Interviewer: What chemical problem does this site on human nicotinamide riboside kinase 1 pose?

Designer: It mixes aromatic and aliphatic patches with charged side chains, mostly acidic, and exposed backbone. A binder has to cover the greasy parts without stranding polar groups that lose their water. The structures and binding outcomes here are computed, not measured, and experiments might disagree.

Interviewer: The target sequence is: MKTFIIGISGVTNSGKTTLAKNLQKHLPNCSVISQDDFFKPESEIETDKNGFLQYDVLEALNMEKMMSAISCWMESARHSVVSTDQESAEEIPILIIEGFLLFNYKPLDTIWNRSYFLTIPYEECKRRRSTRVYQPPDSPGYFDGHVWPMYLKYRQEMQDITWEVVYLDGTKSEEDLFLQVYEDLIQELAKQKCLQVTA

The starting design, an 87-residue helical minibinder, is: LSEELERRLAELEAARSALHRGFYERELAIREEAERRMRGLGGAGRREVKREAKERMREEFRSFDSELEEIDREIREVIEELERLSQ

A model of the two together, with the target as the first chain:
């Protein structure tokens, strides 16, 4: 049984979660795992010398628990029974993993069938961040002191990845982003179905 | 005077924003150029274009980091002087 695993990453406030939800709504047999569900409790989050809580690093996330959730999904997909030849190819189990630190975590490097990365300009990211309520709330200077520098570090780490990442303009409307990605995924799924038949 | 320092601070913050905007635009341009060049190329040609684009991005990150550190240092100096004058 083949699976199709999609990574959706990008800067904070870039629309990753909305895109994942819209895709799940329109794709058959599609599950979503959100990296945000795996943050460690605040008591385990370190503070730097400037008083900034260190949330935007892999150490703030229980990545082992997230890997277990992914493995559990893969095991469940392997035991799923699809009884017809034509339906099995069209009903390949799909997993969307969305998160802001995915492509710098080496245990995930080999699982991606398709990878997307949402970008937005610095000023728009800062603006979007300021209009949302976080828990805990951002301290003064948090965006420029932690959030954005850690995003730039992530971008530098991504320079070493060896697979294709489709970069998306996160300033586009939710509908345009959905349509762009949905069309790309349908083409990629069709390629995988063709390769299975011709192997 | 404090009015001059406040004007300087506003200029530095505007330059900081412009630096971020320019970096974003140059990053997009590098990716768009790479995509355009890869059309019609086989695997080896695509790999070479990707390698060149990664090298250009590394250079852009270094330049950006250096310029940002300089602007942020100047901002700190202006803020410290404004605080000194307010005592």
């Amino acid at each position: 049984m083949k699976t199709f695993i999609i990574g959706i990453s990008g800067v904070t406030n870039s629309g990753k979660t909305t895109l994942a939800k819209n895709l799940q709504k329109h794709l058959p047999n599609c599950s979503v795992i959100s990296q945000d569900d795996f943050f460690k409790p605040e008591s385990e989050i370190e503070t730097d010398k400037n008083g900034f809580l260190q949330y935007d690093v892999l150490e703030a996330l229980n990545m082992e628990k997230m890997m277990s959730a992914i493995s559990c999904w893969m095991e469940s997909a392997r035991h799923s029974v699809v009884s017809t030849d034509q339906e099995s190819a069209e009903e390949i189990p799909i997993l969307i993993i969305e998160g802001f630190l995915l492509f710098n975590y080496k245990p995930l490097d080999t699982i991606w069938n398709r990878s997307y990365f949402l970008t937005i300009p610095y000023e728009e990211c800062k603006r979007r961040r300021s209009t949302r309520v976080y828990q805990p709330p951002d301290s003064p200077g948090y965006f420029d002191g932690h959030v954005w520098p850690m995003y730039l570090k992530y971008r530098q780490e991504m320079q070493d990845i060896t697979w294709e990442v489709v970069y998306l303009d996160g300033t586009k409307s939710e509908e345009d982003l959905f349509l762009q990605v949905y069309e790309d995924l349908i083409q990629e799924l069709a390629k995988q179905k063709c390769l299975q038949v011709t192997a | 005077l404090s009015e001059e320092l406040e004007r300087r601070l506003a200029e530095l913050e505007a330059a900081r924003s412009a630096l971020h905007r320019g970096f974003y635009e140059r990053e997009l341009a590098i990716r768009e150029e790479a995509e355009r060049r890869m059309r019609g190329l086989g695997g080896a040609g695509r790999r070479e274009v990707k390698r060149e684009a990664k090298e250009r991005m590394r250079e852009e990150f270094r330049s950006f980091d250096s310029e940002l550190e300089e602007i942020d240092r100047e901002i700190r100096e202006v803020i410290e002087e404004l605080e000194r004058l307010s005592q």

What does Tyr24Trp/Met57Ile do to the binder?

Designer: Tyr24, on helix 1, rests against the target's Thr119, Ile120 and Pro121, while Met57, on helix 2, grazes its Gln159. The mutant is a far poorer predicted binder than the start, with no reliable placement on the target. The larger indole may not fit the tyrosine's space, but the two edits cannot be separated.

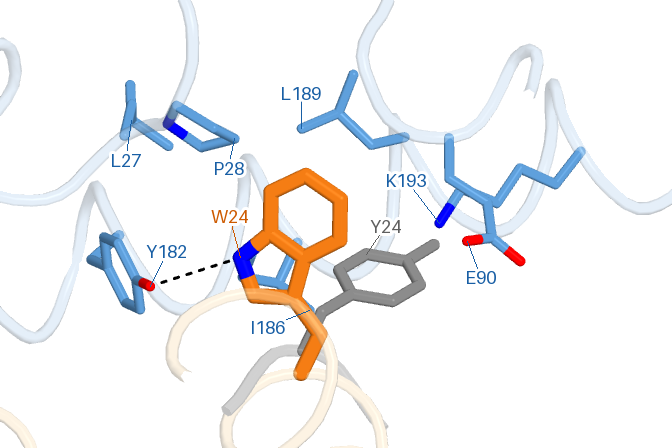
Tyr24Trp with the old binder overlaid on the new pose, showing the old side chain in gray, the new in orange, and target residues including Tyr182 and Ile186 in blue. Each close-up shows one of several predicted models, with close polar atoms joined by dashes; only those that persist from model to model count as bonds in the text.

Interviewer: And His20Trp/Met57Leu?

Designer: His20 lies against the target's Tyr122 and Trp148 and hydrogen bonds to the latter; Met57 has only its light touch on target Gln159. This pair is predicted to be very harmful. No convincing bound arrangement emerges, perhaps because tryptophan crowds the target's rings.

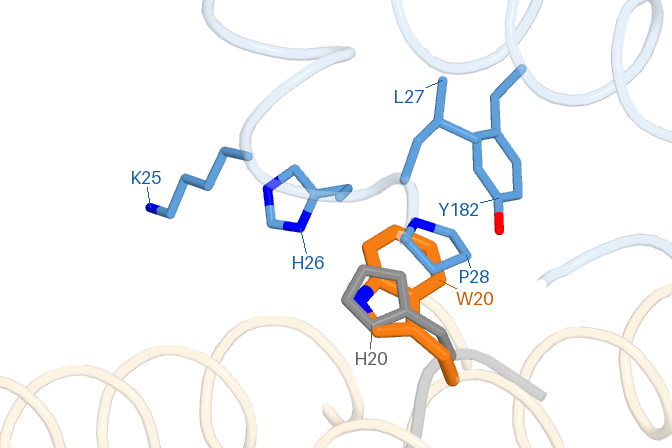
His20Trp in overlay, with target residues including His26, Leu27 and Tyr182.

Interviewer: What about Arg16Glu/Phe23Leu?

Designer: Arg16 hydrogen bonds to target Tyr122 and forms a salt bridge with target Asp144, while Phe23 has no lasting contact. The edits are predicted to be harmless but bring no gain, so they are not kept. The binder sits differently, with Glu16 brushing target Pro121 and Leu23 against target Tyr167. Given that shift, the result does not show that the salt bridge is dispensable in the original pose.

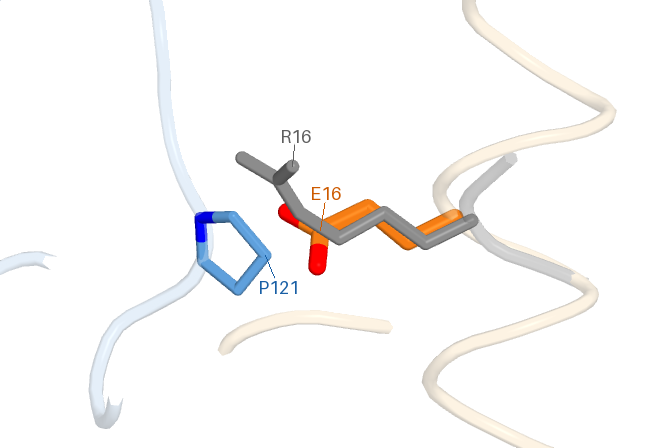
Arg16Glu in overlay, with target Pro121.

Interviewer: How does His20Ile/Tyr24Ile fare?

Designer: It replaces the ring touching the target's Tyr122 and Trp148 and the ring covering its Thr119 to Pro121. Predicted binding is much poorer, and the binder finds no clear position. A branched aliphatic side chain probably substitutes badly for a flat, polar ring at one or both sites.

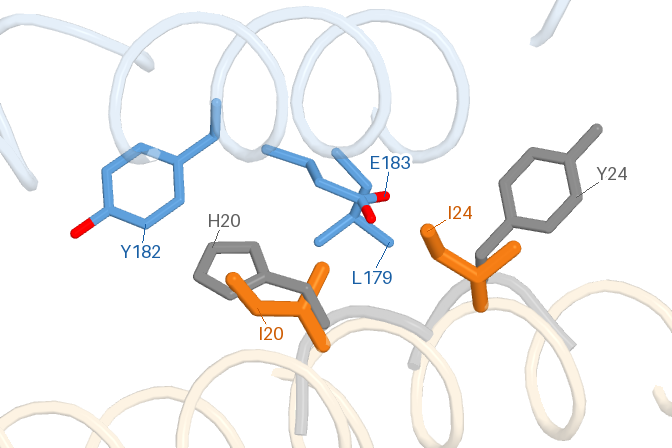
His20Ile/Tyr24Ile in overlay, with target Leu179, Tyr182 and Glu183.

Interviewer: On helix 2, what comes of Met57Ser/Phe61Thr?

Designer: Phe61 lies across the target's Arg155, Gln156 and Gln159, the last of which Met57 just reaches. The change is predicted to be very harmful, leaving no trustworthy pose. Threonine likely cannot cover those long side chains as a ring does, and both new residues may weaken the helix.

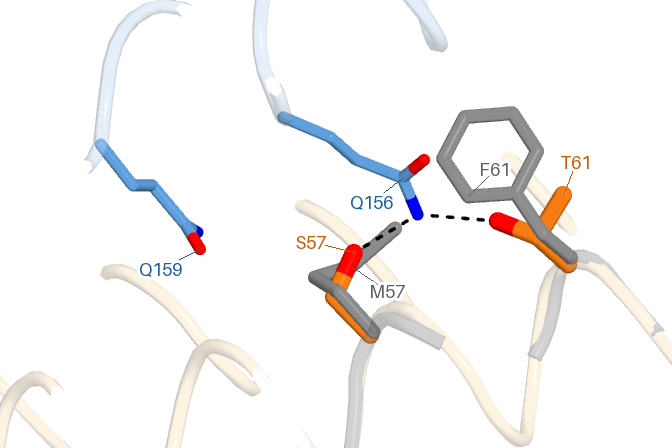
Met57Ser/Phe61Thr in overlay, with target Gln156 and Gln159.

Interviewer: And His20Asn/Leu68Tyr?

Designer: His20 meets the target's Tyr122 and Trp148, whereas Leu68 has no regular partner. This mutant is a far better predicted binder and replaces the start as the best design so far. Asn20 preserves histidine's packing and hydrogen bond, and Tyr68 reaches target Trp148 and Leu152. Binder Arg16 also settles against target Asp144, though binder Asp65 loses its hydrogen bond to target Gln156. Tyrosine's added hydrophobic coverage is a plausible cause, but neither edit is tested alone.

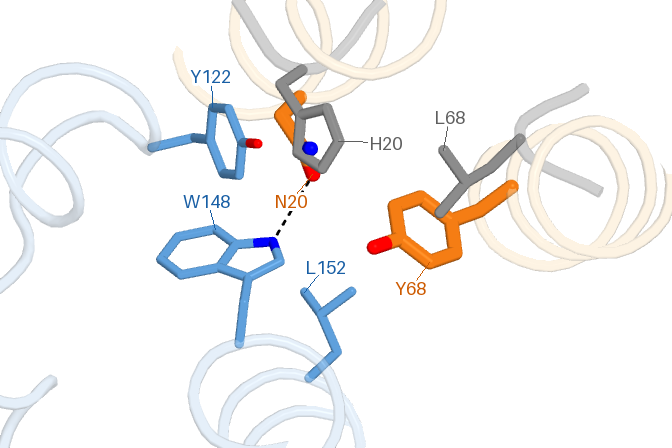
His20Asn/Leu68Tyr with target Tyr122, Trp148 and Leu152.

Interviewer: Building on that, what does Ala18Glu/Leu19Ala/Arg21Asp do?

Designer: Of these, only Arg21 engages the target, through a salt bridge to its Glu123. The set is predicted to be helpful, and all three edits carry forward. Asp21 touches target Pro121 and hydrogen bonds to the backbone of target Tyr122 and Glu123, while Glu18 and Ala19 stay out of contact. Binder Tyr24 gains a hydrogen bond to target Asp169. Aspartate suits the free backbone NH groups at the start of a helix, so it may be capping one in the target, although the other edits could contribute.

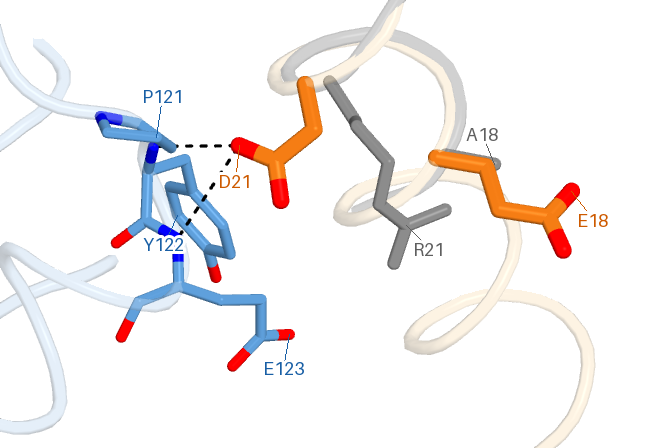
Arg21Asp and Ala18Glu with target Pro121, Tyr122 and Glu123.

Interviewer: What happens with Arg16Gln/Glu27Trp?

Designer: Both old residues form salt bridges, Arg16 with target Asp144 and Glu27 with target Arg155. The result is a poorer predicted binder than the best design so far. The pose changes, leaving Gln16 unpartnered and Trp27 on the target's Tyr182, Glu183 and Ile186, outside the original site. The charge pairs may help hold the binder in register, or tryptophan may favor that other patch.

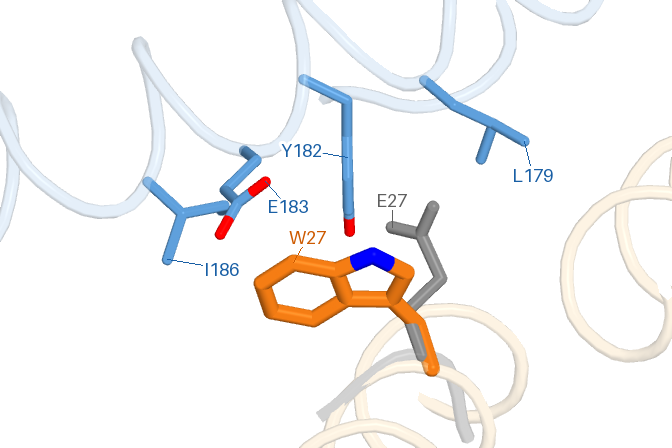
Glu27Trp in overlay, with target Leu179, Tyr182, Glu183 and Ile186.

Interviewer: And Asn20Met/Tyr68Arg?

Designer: Asn20 touches target Tyr122 and hydrogen bonds to target Trp148; Tyr68 covers that tryptophan and target Leu152. Replacing them is predicted to be harmful. Met20 keeps the packing without the hydrogen bond, Arg68 reaches only the leucine, and binder Arg16 loses its salt bridge. A looser hold around the tryptophan is the likely cost.

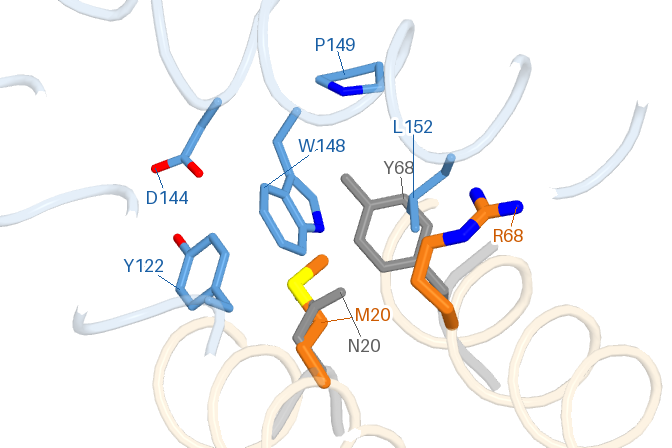
Asn20Met/Tyr68Arg with target residues including Tyr122, Trp148 and Leu152.

Interviewer: How about Ser17Tyr/Lys50Tyr?

Designer: Ser17 sits against the target's Tyr122 and Glu123, hydrogen bonding to the latter, and Lys50 pairs with target Glu164. Predicted binding is about the same, so neither edit stays. Tyr17 retains only packing with target Glu123. Tyr50 hydrogen bonds to the backbone of target Trp163 and Val165, and binder Arg46 takes over the salt bridge. Binder Asp21 and Tyr24 lose some hydrogen bonding, so gains and losses may cancel.

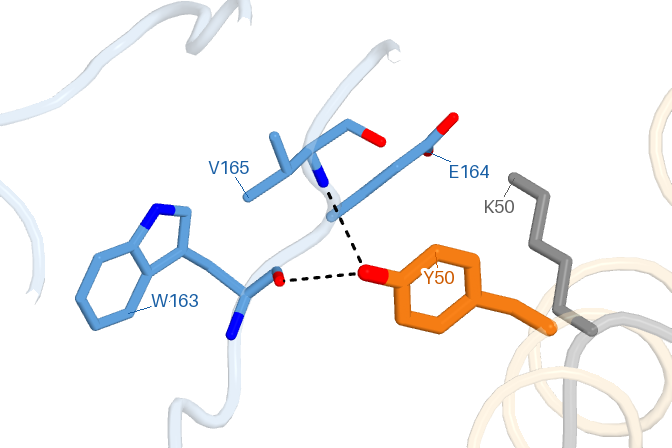
Lys50Tyr with target Trp163, Glu164 and Val165.

Interviewer: What does Lys54Arg/Tyr68Val give?

Designer: Lys54 hydrogen bonds to the backbone of target Ile161, and Tyr68 lies on target Trp148 and Leu152. This one is a poorer predicted binder. Arg54 adds a backbone hydrogen bond to target Trp163, but Val68 scarcely reaches the leucine and misses the tryptophan. As with arginine at 68, lost aromatic coverage seems the likelier explanation.

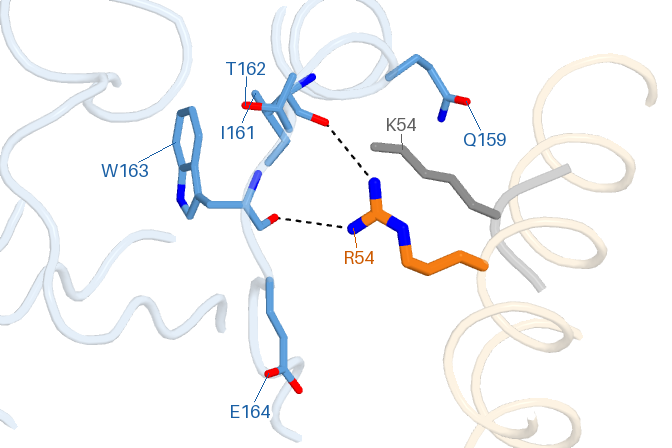
Lys54Arg with target residues including Ile161 and Trp163.

Interviewer: And Asn20Met/Arg31Gln?

Designer: Asn20 has its contacts with target Tyr122 and Trp148, while Arg31 leans on target Tyr167, near the like charge of target Arg155. The pair is predicted to be harmless, and the best design so far stands. Met20 again packs without a hydrogen bond, and binder Arg16 again loses its salt bridge. Gln31 touches target Val166 and Tyr167 and bonds to the latter's backbone. Either methionine costs little, which would point to Tyr68Arg in the earlier mutant, or glutamine compensates.

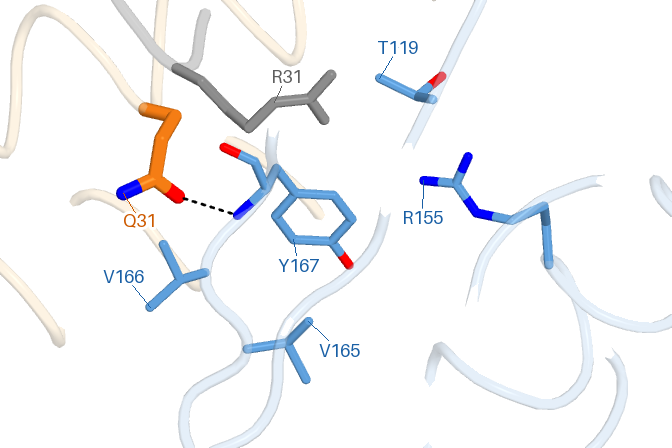
Arg31Gln with target residues including Arg155, Val166 and Tyr167.

Interviewer: What about Ser17Ala/Glu69Gln?

Designer: Ser17 contacts target Tyr122 and hydrogen bonds to target Glu123; Glu69 makes no consistent contact. These edits are predicted to be helpful, and both are kept. Ala17 fits against the same residues without the hydrogen bond, Gln69 remains unengaged, and binder Arg16 and Arg31 are no longer close to like charges, though binder Asp21 now is. The contacts do not clearly explain the gain. Alanine may steady the helix, and shedding a negative charge may suit this acidic surface.

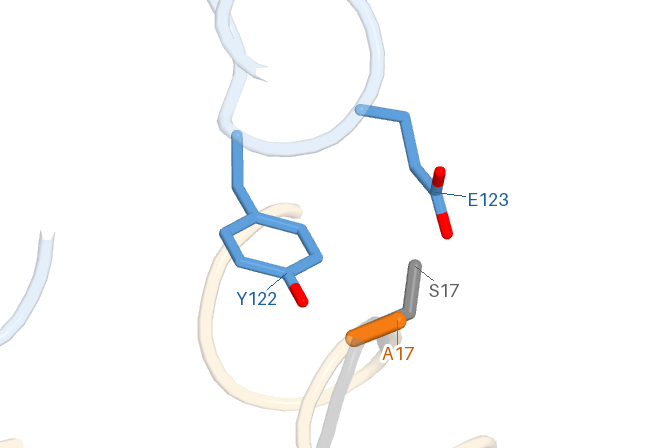
Ser17Ala with target Tyr122 and Glu123.

Interviewer: How does Tyr24His/Glu55Ala/Phe64Met compare?

Designer: Tyr24 covers target Thr119 to Pro121 and hydrogen bonds to target Asp169, Glu55 has no steady partner, and Phe64 rests on target Leu152. Predicted binding is essentially unchanged, and the edits are not adopted. His24 keeps the packing but not the hydrogen bond, and Met64 only skims the leucine. Binder Asp21 and Phe61 lose some contacts, perhaps offset by new ones such as binder Leu28 on target Asp169. A modest flat ring may be what position 24 needs, which would also fit the tryptophan and isoleucine mutants.

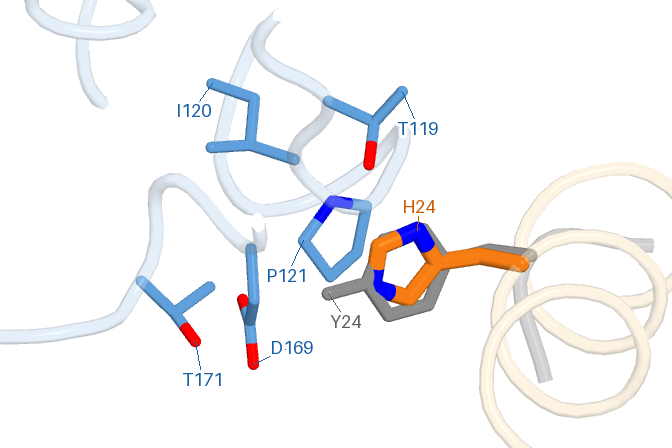
Tyr24His with target residues including Thr119, Pro121 and Asp169.

Interviewer: Which design is best overall?

Designer: The one carrying Ser17Ala/Ala18Glu/Leu19Ala/His20Asn/Arg21Asp/Leu68Tyr/Glu69Gln. It is a far better predicted binder than the start, with a confidently modelled interface.

Its sequence is: LSEELERRLAELEAARAEANDGFYERELAIREEAERRMRGLGGAGRREVKREAKERMREEFRSFDSEYQEIDREIREVIEELERLSQ

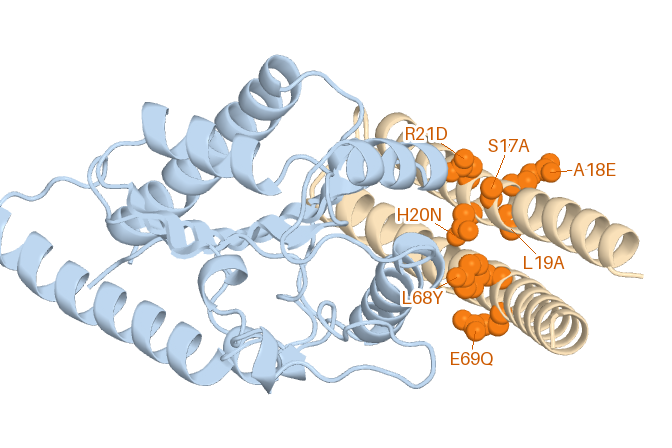
The final complex, with the target in pale blue, the binder in pale orange, and side chains that differ from the start as orange spheres.

Interviewer: So what does this target want from a binder?

Designer: On helix 1, the predictions favor a small residue at 17, a compact hydrogen bonding group at 20 beside target Trp148, aspartate at 21 for the backbone of target Tyr122 and Glu123, and tyrosine or perhaps histidine at 24. Binder Arg16 and Glu27 flank these, pairing with target Asp144 and Arg155.

On helix 2, they favor tyrosine at 68 over target Trp148 and Leu152, a hydrophobic residue at 64, and phenylalanine at 61 across target Arg155, Gln156 and Gln159. Basic residues at 50, 54 and 58 meet the acids and backbone from target Gln159 to Glu164.

They disfavor tryptophan or isoleucine at 20 and 24, threonine at 61, valine or arginine at 68, and giving up both flanking salt bridges. Since every mutant combines edits, each of these preferences is an inference.